A tyrosine on one of the target's helices, with an arginine, a lysine and a valine nearby, offers a binder both a broad ring to lean on and a hydroxyl for hydrogen bonding. The target is a MarR family winged helix-turn-helix transcriptional regulator from Lutispora. All structures and binding effects here are computed predictions, not experimental measurements.

Target sequence: MNYNLSKEIIAKITSIYRAITYINKVRLQNEKYQGNQLPFITRIHDNPGISQEELSVLLKIDRTTISKAIKKLEDQGAVIRKKPRDDKRVWQLYVSDELLNDYQDIIDYLRYLYSITNCLTKEEMEVLYMLLNKVEKEASIMWSRFSD

Starting binder, a 94-residue minibinder: GAKEALEEYVEESRDFLGSEYDKVREKASEFSGDEALAALQGIDVYFMRGMDEDDVREYFREKGVPDSVIDKVLSFLQTMVQAVAKTMEERANQ

Here is the predicted structure of the unmutated complex.
């Protein structure tokens, strides 16, 4: 294991994440929705009727965090919950008409934010994604050891 | 401990804080040990987890943090946001 190279790789990931969090805070401080809400909004928009459990799996976020995020979005009028006609226990999630009026602005912002990868070719992005998946999987395994 | 970690976090943010770095660094130095822990937790919930100010205030109240400390943390976080915003504006004009 090359300790120094590993240390520098983790430092780069941290720096990129820090930049994104700062940019989100500055750009969205006067907006209705914060940066951490945007992934929920886009996934519900793209998957109307998605359940909280399905969203948890899709985003790889625990159920308690999902539940709190959805409640806040509902309180803000961005997301609505509907109970299936079949009397199932699972609530279905939809974006509201009010959110739809804002949706293009949300997508335009995300395109701006994600343009940080525009310095890479398509091939470089595909390799980076594959390598990040490998490291993310190992990080998840390491984290799971603390759950016991 | 927590004061050293807070000062290190601010130093690591230097490029983002830009011309306002010294102002933010000075404000960070005003936190005592327990207050510095709250400031670090504030950075996490405000920037990394993206909570708004009302959510951050509720977060700390549930932990039993006094309102005076919460106000100090929020003032510090706003100083950081203003520093980052100024840096972004300056770079956009170059």
């Amino acid at each position: 294991m090359n300790y120094n190279l590993s240390k520098e790789i983790i430092a780069k990931i941290t720096s990129i994440y820090r930049a994104i969090t700062y940019i989100n805070k500055v750009r969205l401080q006067n907006e209705k929705y914060q940066g951490n809400q945007l992934p929920f909004i886009t996934r519900i928009h793209d998957n109307p009727g998605i359940s909280q459990e399905e969203l948890s799996v899709l985003l790889k976020i625990d159920r308690t965090t999902i539940s709190k995020a959805i409640k806040k979005l509902e309180d803000q009028g961005a997301v609505i919950r509907k109970k299936p006609r079949d009397d199932k226990r699972v609530w279905q999630l939809y974006v509201s008409d009010e959110l739809l009026n804002d949706y293009q602005d949300i997508i335009d912002y995300l395109r701006y934010l994600y343009s940080i990868t525009n310095c890479l070719t398509k091939e470089e992005m595909e390799v980076l994604y594959m390598l990040l998946n490998k490291v993310e999987k190992e990080a998840s395994i390491m984290w799971s050891r603390f759950s016991d | 401990g927590a004061k050293e970690a807070l000062e290190e976090y601010v130093e690591e943010s230097r490029d983002f804080l830009g011309s306002e770095y010294d102002k933010v660094r000075e404000k960070a130095s005003e936190f005592s040990g327990d207050e510095a822990l709250a400031a670090l937790q504030g950075i996490d919930v405000y920037f990394m987890r993206g909570m708004d100010e009302d959510d951050v205030r509720e977060y700390f109240r549930e932990k039993g943090v006094p309102d005076s400390v919460i106000d100090k943390v929020l003032s510090f976080l706003q100083t950081m946001v203003q520093a980052v915003a100024k840096t972004m504006e300056e770079r956009a004009n170059q």

That tyrosine is the target's Tyr22, and binder helices 1, 3 and 5 gather around it. Each trial edits the incumbent, the best binder so far.

Problem: If we change methionine 80 to histidine, should we expect the binder to improve?

Solution: No, expect no meaningful change. In helix 5, histidine rests against target Tyr22 as methionine does and adds a hydrogen bond, but binder Ser13 stops pressing on that ring. The effects may cancel, and the edit is dropped.

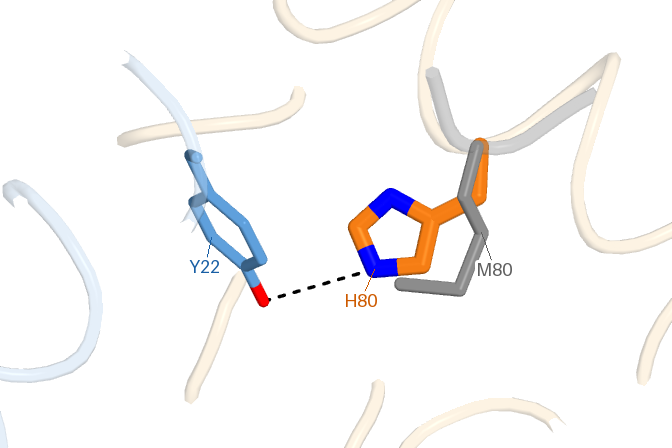
Methionine 80 to histidine beside target Tyr22, with the old side chain gray, the new one orange and target residues blue. These views use one predicted model apiece and draw its polar contacts as dashes; the description keeps to bonds found in a majority of the models.

Problem: What is the net effect on binding of changing methionine 51 to glutamate?

Solution: A predicted gain, making this the incumbent. Either loop residue hydrogen-bonds to target Lys25 through the backbone, so the contacts do not explain it. Plausibly, a negative charge suits the neighborhood of target Lys25 and Lys72.

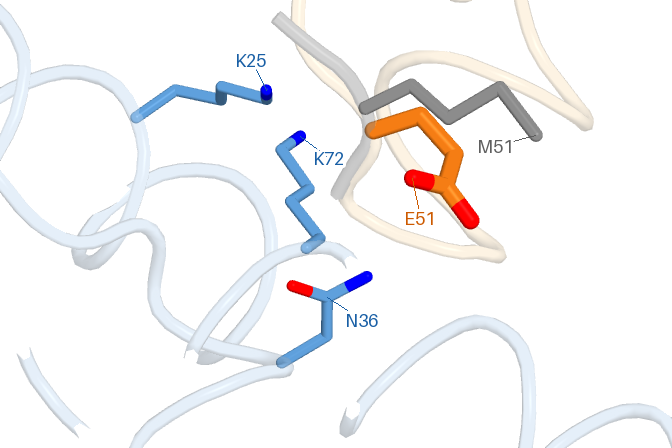
Methionine 51 to glutamate, with target Lys25, Asn36 and Lys72.

Problem: Changing tyrosine 46 to phenylalanine, phenylalanine 47 to alanine, methionine 48 to isoleucine and methionine 88 to glutamine makes a better binder. Agree or disagree?

Solution: Disagree; predicted binding is far worse. Positions 46 and 48 in helix 3 keep their contacts, but Ala47 gives up target Tyr22 and Lys25 and only grazes Thr21. In helix 5, Gln88 loses target Val26. Lost nonpolar contact is a likely cause, though no edit is isolated.

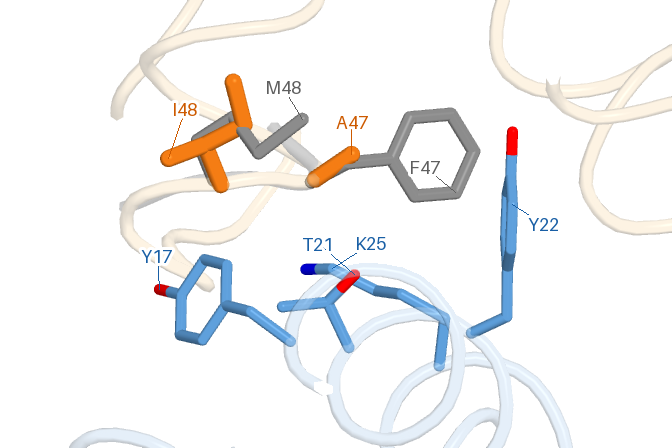
Methionine 48 to isoleucine and phenylalanine 47 to alanine, with target Tyr17, Thr21, Tyr22 and Lys25.

Problem: Does the binder gain or lose affinity with alanine 38 to valine, glutamate 58 to aspartate, methionine 80 to isoleucine and valine 84 to leucine?

Solution: Neither; predicted affinity is conserved, and the incumbent stays. Positions 38 and 58 make no lasting target contact. Ile80 lets go of target Tyr22, while Leu84 in helix 5 covers Tyr22 and Val26 as valine does.

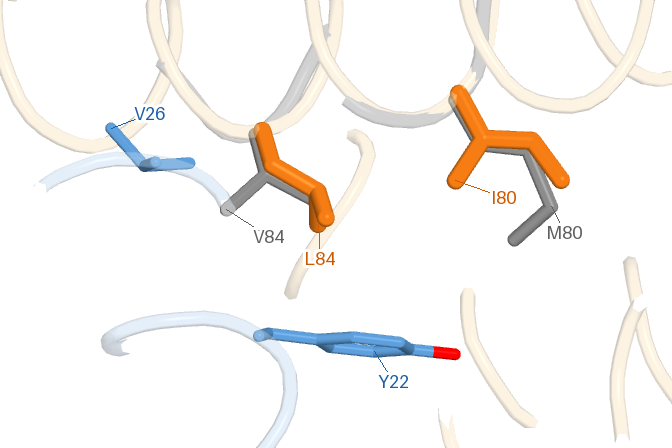
Valine 84 to leucine and methionine 80 to isoleucine, with target Tyr22 and Val26.

Problem: Does the binder hold more tightly with phenylalanine 16 to leucine, serine 19 to aspartate, tyrosine 46 to tryptophan and methionine 48 to phenylalanine?

Solution: No; predicted binding is much weaker. Leu16 in helix 1 loses target Ala19. Phe48 reaches target Arg18 and Thr21 but forfeits the backbone hydrogen bond to Tyr17. Trp46 keeps its contacts, loop position 19 stays clear, and binder Ser13 and Asp52 lose contacts. The blame cannot be apportioned.

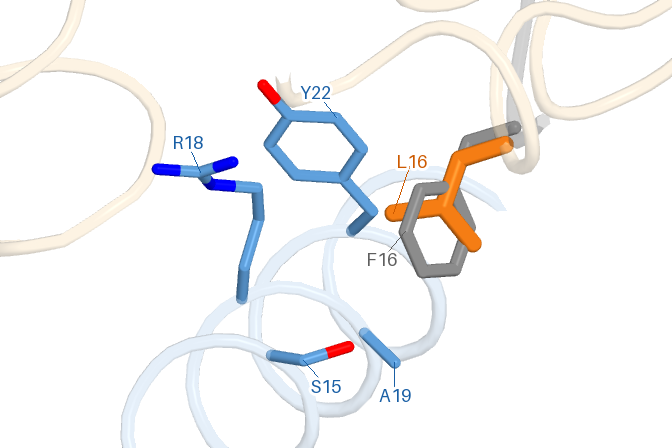
Phenylalanine 16 to leucine, with target Ser15, Arg18, Ala19 and Tyr22.

Problem: Should we expect improvement from glutamate 58 to aspartate, valine 69 to isoleucine, methionine 80 to isoleucine and valine 81 to tyrosine?

Solution: No, expect a decline. Positions 58 and 69 stay off the interface, and Ile80 keeps target Tyr22. Tyr81 in helix 5 presses on target Lys25, Val26 and Gln29, which valine only brushes. Binder Glu51 gains a salt bridge to target Lys72, while binder Asp52 loses target Gln34. These mostly added contacts leave the decline unexplained.

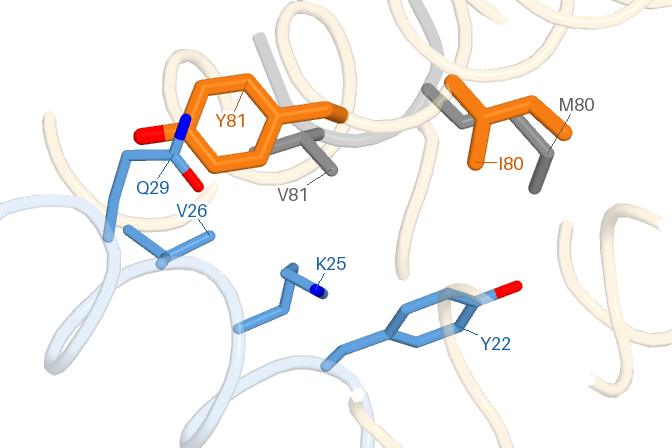
Valine 81 to tyrosine and methionine 80 to isoleucine, with target Tyr22, Lys25, Val26 and Gln29.

Problem: What is the net effect of phenylalanine 16 to tyrosine?

Solution: None is predicted, so the incumbent stands. The ring still lies against target Ala19 and Tyr22 but leaves Arg18. The added hydroxyl appears tolerated without finding a partner.

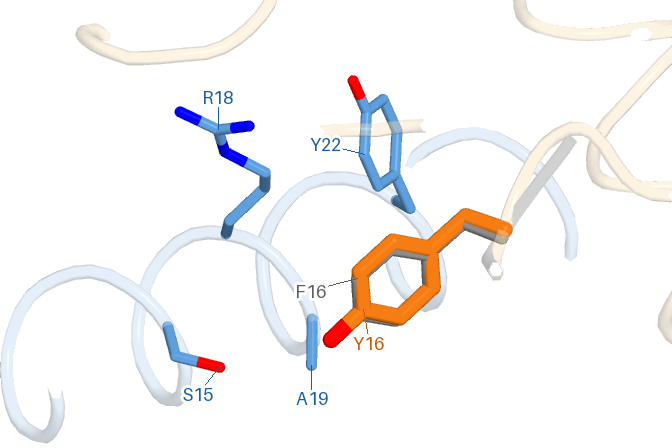
Phenylalanine 16 to tyrosine, with target Ser15, Arg18, Ala19 and Tyr22.

Problem: Alanine 38 to valine, methionine 80 to isoleucine, valine 81 to leucine and valine 84 to leucine together improve binding. Agree or disagree?

Solution: Disagree; predicted binding is about equal, and nothing is kept. Leu81 settles against target Lys25 and Val26, but Leu84 loses Val26, and binder Ile80 and Ser13 no longer lean on target Tyr22. Val38 stays clear. Contact seems merely redistributed.

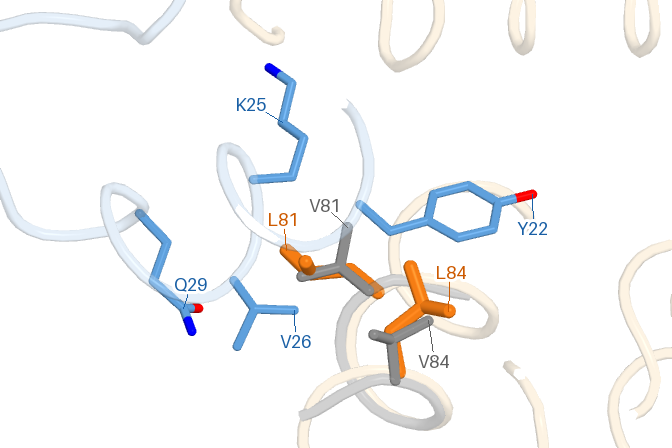
Valine 81 to leucine and valine 84 to leucine, with target Tyr22, Lys25, Val26 and Gln29.

Problem: Does leucine 17 to phenylalanine gain or lose affinity?

Solution: Neither, by prediction, and the edit is dropped. This helix 1 leucine has no lasting target contact, and the larger ring only skims target Tyr22, probably too lightly to matter.

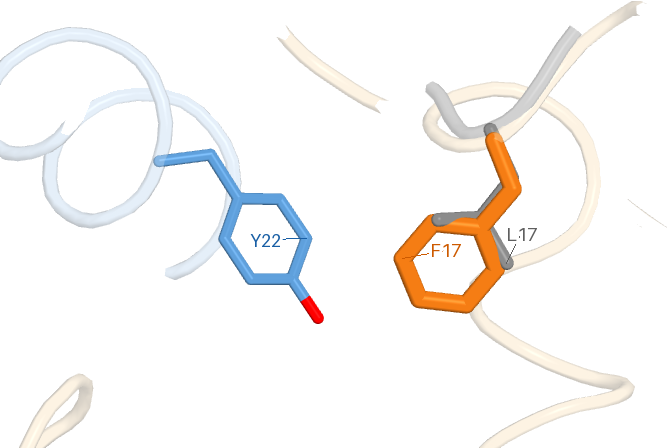
Leucine 17 to phenylalanine, with target Tyr22.

Problem: Does arginine 49 to lysine tighten binding?

Solution: No, modelled binding is essentially unchanged, and arginine stays. This helix 3 position hydrogen-bonds to target Asn36 through the backbone, which either residue can supply.

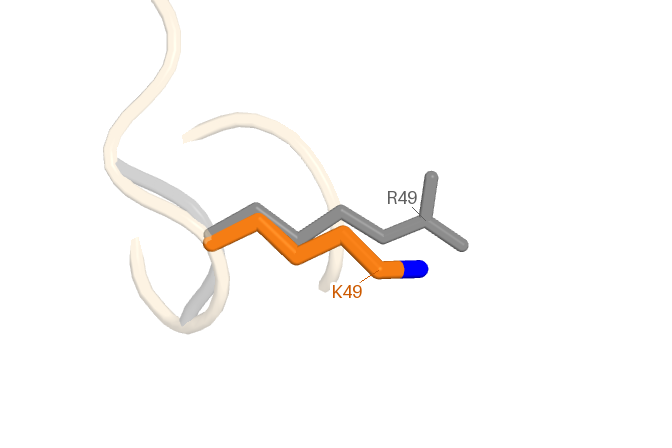
Arginine 49 to lysine, with no target residue near enough to draw.

Problem: Should we expect improvement from phenylalanine 47 to aspartate, glycine 50 to tryptophan, valine 84 to leucine and methionine 88 to serine?

Solution: No, expect a steep decline. The variant cannot be placed reliably on the target, so its contacts are unknown. It replaces the ring against target Tyr22 with a charge, enlarges the loop glycine whose backbone bonds to target Asn36, and shortens the side chain covering target Val26 and Arg27. Any of these could hurt.

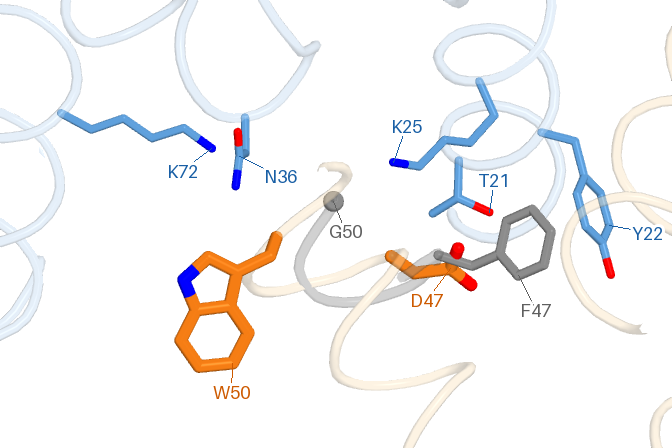
Glycine 50 to tryptophan and phenylalanine 47 to aspartate, laid onto the incumbent's pose, with target Thr21, Tyr22, Lys25, Asn36 and Lys72.

Problem: What is the net effect of serine 13 to threonine, phenylalanine 16 to tyrosine, valine 81 to leucine and valine 84 to leucine?

Solution: A predicted gain, and all four edits enter the incumbent. Thr13 in helix 1 rests on target Tyr22 but gives up serine's hydrogen bonds to Arg18 and Tyr22. Tyr16 leaves target Arg18, Leu81 engages Lys25 and Val26, and Leu84 keeps only Tyr22. Binder Met48 and Met88 gain target Tyr22 and Ile23 respectively, while binder Tyr9 leaves Arg18 and Met80 leaves Tyr22. A better nonpolar fit may be responsible. Threonine is the only previously untried edit, but the gain could require the combination.

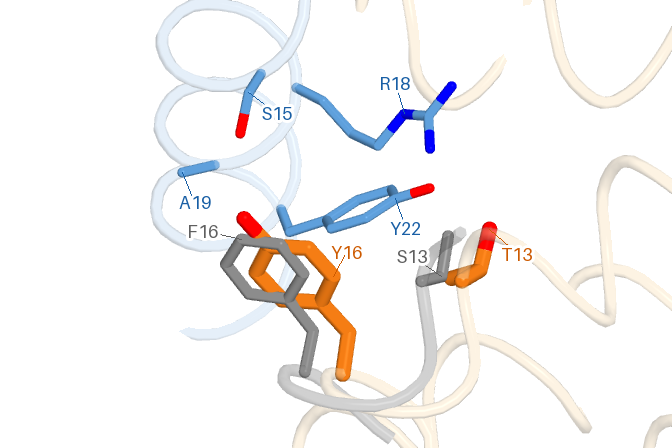
Phenylalanine 16 to tyrosine and serine 13 to threonine, with target Ser15, Arg18, Ala19 and Tyr22.

Problem: Glutamate 12 to arginine makes a better binder. Agree or disagree?

Solution: Disagree; the prediction is about equal, and glutamate stays. This helix 1 residue forms a salt bridge with target Arg18 in the starting design but now only grazes it. Arginine makes no lasting contact, so the charge reversal probably has little to disrupt.

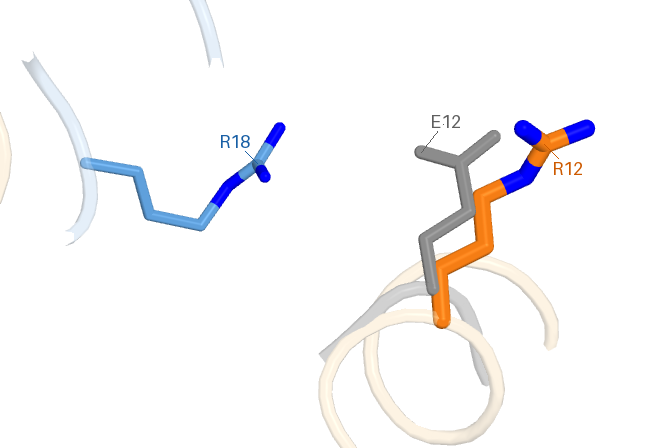
Glutamate 12 to arginine, with target Arg18.

Problem: Does phenylalanine 47 to tryptophan gain or lose affinity?

Solution: It is predicted to lose affinity. Tryptophan still meets target Tyr22 and Lys25, but binder Tyr46 loses its backbone hydrogen bond to Lys25, and binder Met48 loses Tyr22. The bulkier ring seems to displace its neighbors.

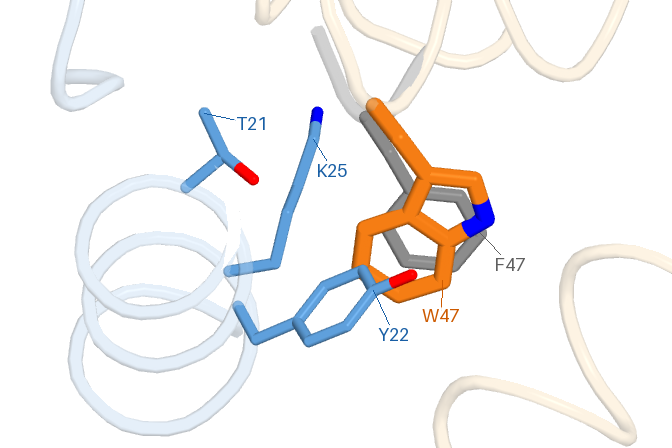
Phenylalanine 47 to tryptophan, with target Thr21, Tyr22 and Lys25.

Problem: Does glutamate 12 to aspartate tighten binding?

Solution: No, computed binding is essentially unchanged, and the incumbent remains. The shorter acid also just brushes target Arg18, again suggesting a peripheral position.

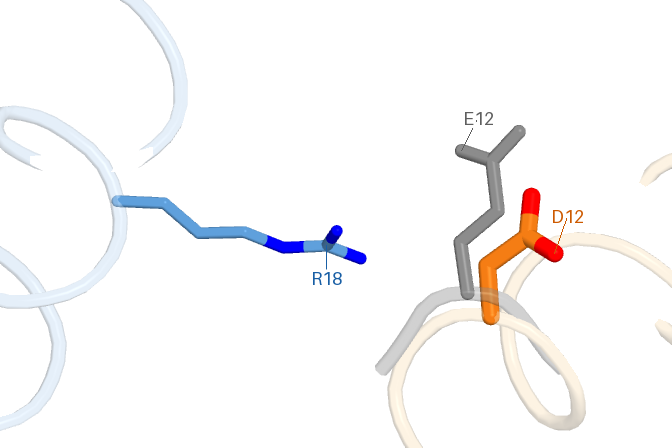
Glutamate 12 to aspartate, with target Arg18.

Problem: Should we expect improvement from tyrosine 16 to phenylalanine, methionine 48 to phenylalanine, aspartate 55 to glutamine and methionine 88 to leucine?

Solution: No, expect a decline. Phe16, Phe48 and binder Thr13 all gain target Arg18, and Phe48 adds Thr21. However, Gln55 in helix 4 trades a salt bridge with target Lys72 for a neutral hydrogen bond and side-chain contact, and Leu88 loses target Arg27. Those losses may outweigh the gains, or Phe48 may fit poorly.

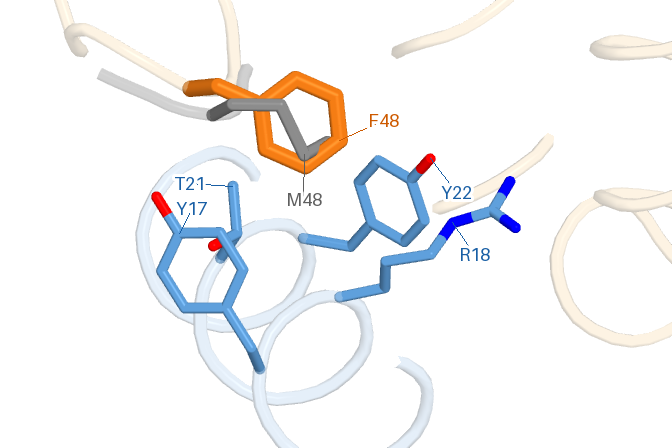
Methionine 48 to phenylalanine, with target Tyr17, Arg18, Thr21 and Tyr22.

Problem: What is the net effect of tyrosine 46 to lysine?

Solution: A predicted loss. Tyrosine lies along target Lys25 and bonds to it through the backbone; lysine gives up both and brings a positive charge close, which probably repels. Binder Gly50 gains a backbone bond to target Lys25, but binder Met48 loses target Tyr22.

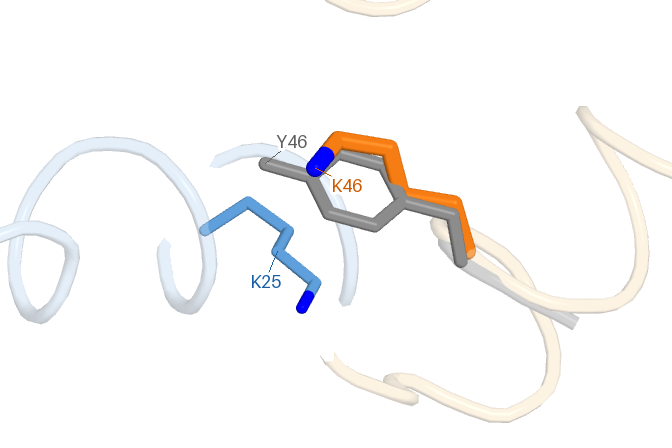
Tyrosine 46 to lysine, with target Lys25.

The best design overall, predicted to bind far better than the start and with a confidently modelled interface, carries serine 13 to threonine, phenylalanine 16 to tyrosine, methionine 51 to glutamate, valine 81 to leucine and valine 84 to leucine.

Final sequence: GAKEALEEYVEETRDYLGSEYDKVREKASEFSGDEALAALQGIDVYFMRGEDEDDVREYFREKGVPDSVIDKVLSFLQTMLQALAKTMEERANQ

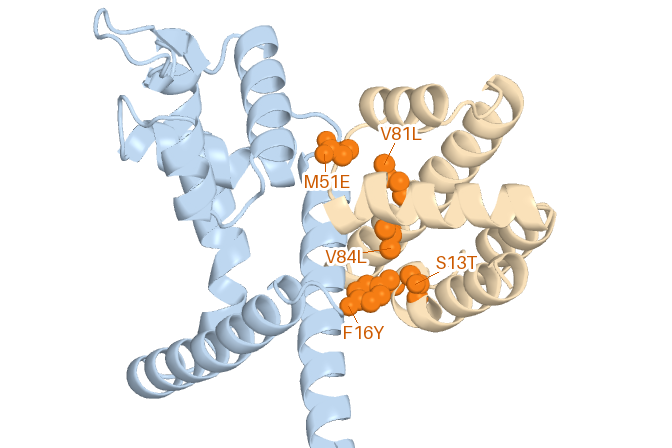
The final complex, with the target pale blue, the binder pale orange and side chains that differ from the start as orange spheres.

The predictions favor surrounding target Tyr22 with largely nonpolar surfaces: binder Thr13, a ring at 16, Phe47, Met48 and Leu84, with Tyr9 supplying a hydrogen bond. Binder Leu81, Ala85 and Met88 extend the cover over target Val26 and its neighbors. Target Lys25 suits an aromatic at binder position 46, while the backbone from 46 to 51 bonds to target Tyr17, Lys25 and Asn36. Acids at binder positions 51, 52 and 55 suit the region around target Lys72. Binder positions 12, 17, 49 and 80 tolerate the single edits tried.

The predictions argue against lysine at binder position 46 and tryptophan at 47. Less certainly, since these edits come only in groups, they discourage a small or charged residue at 47, phenylalanine at 48, bulk at 50, tyrosine at 81 and replacing Met88.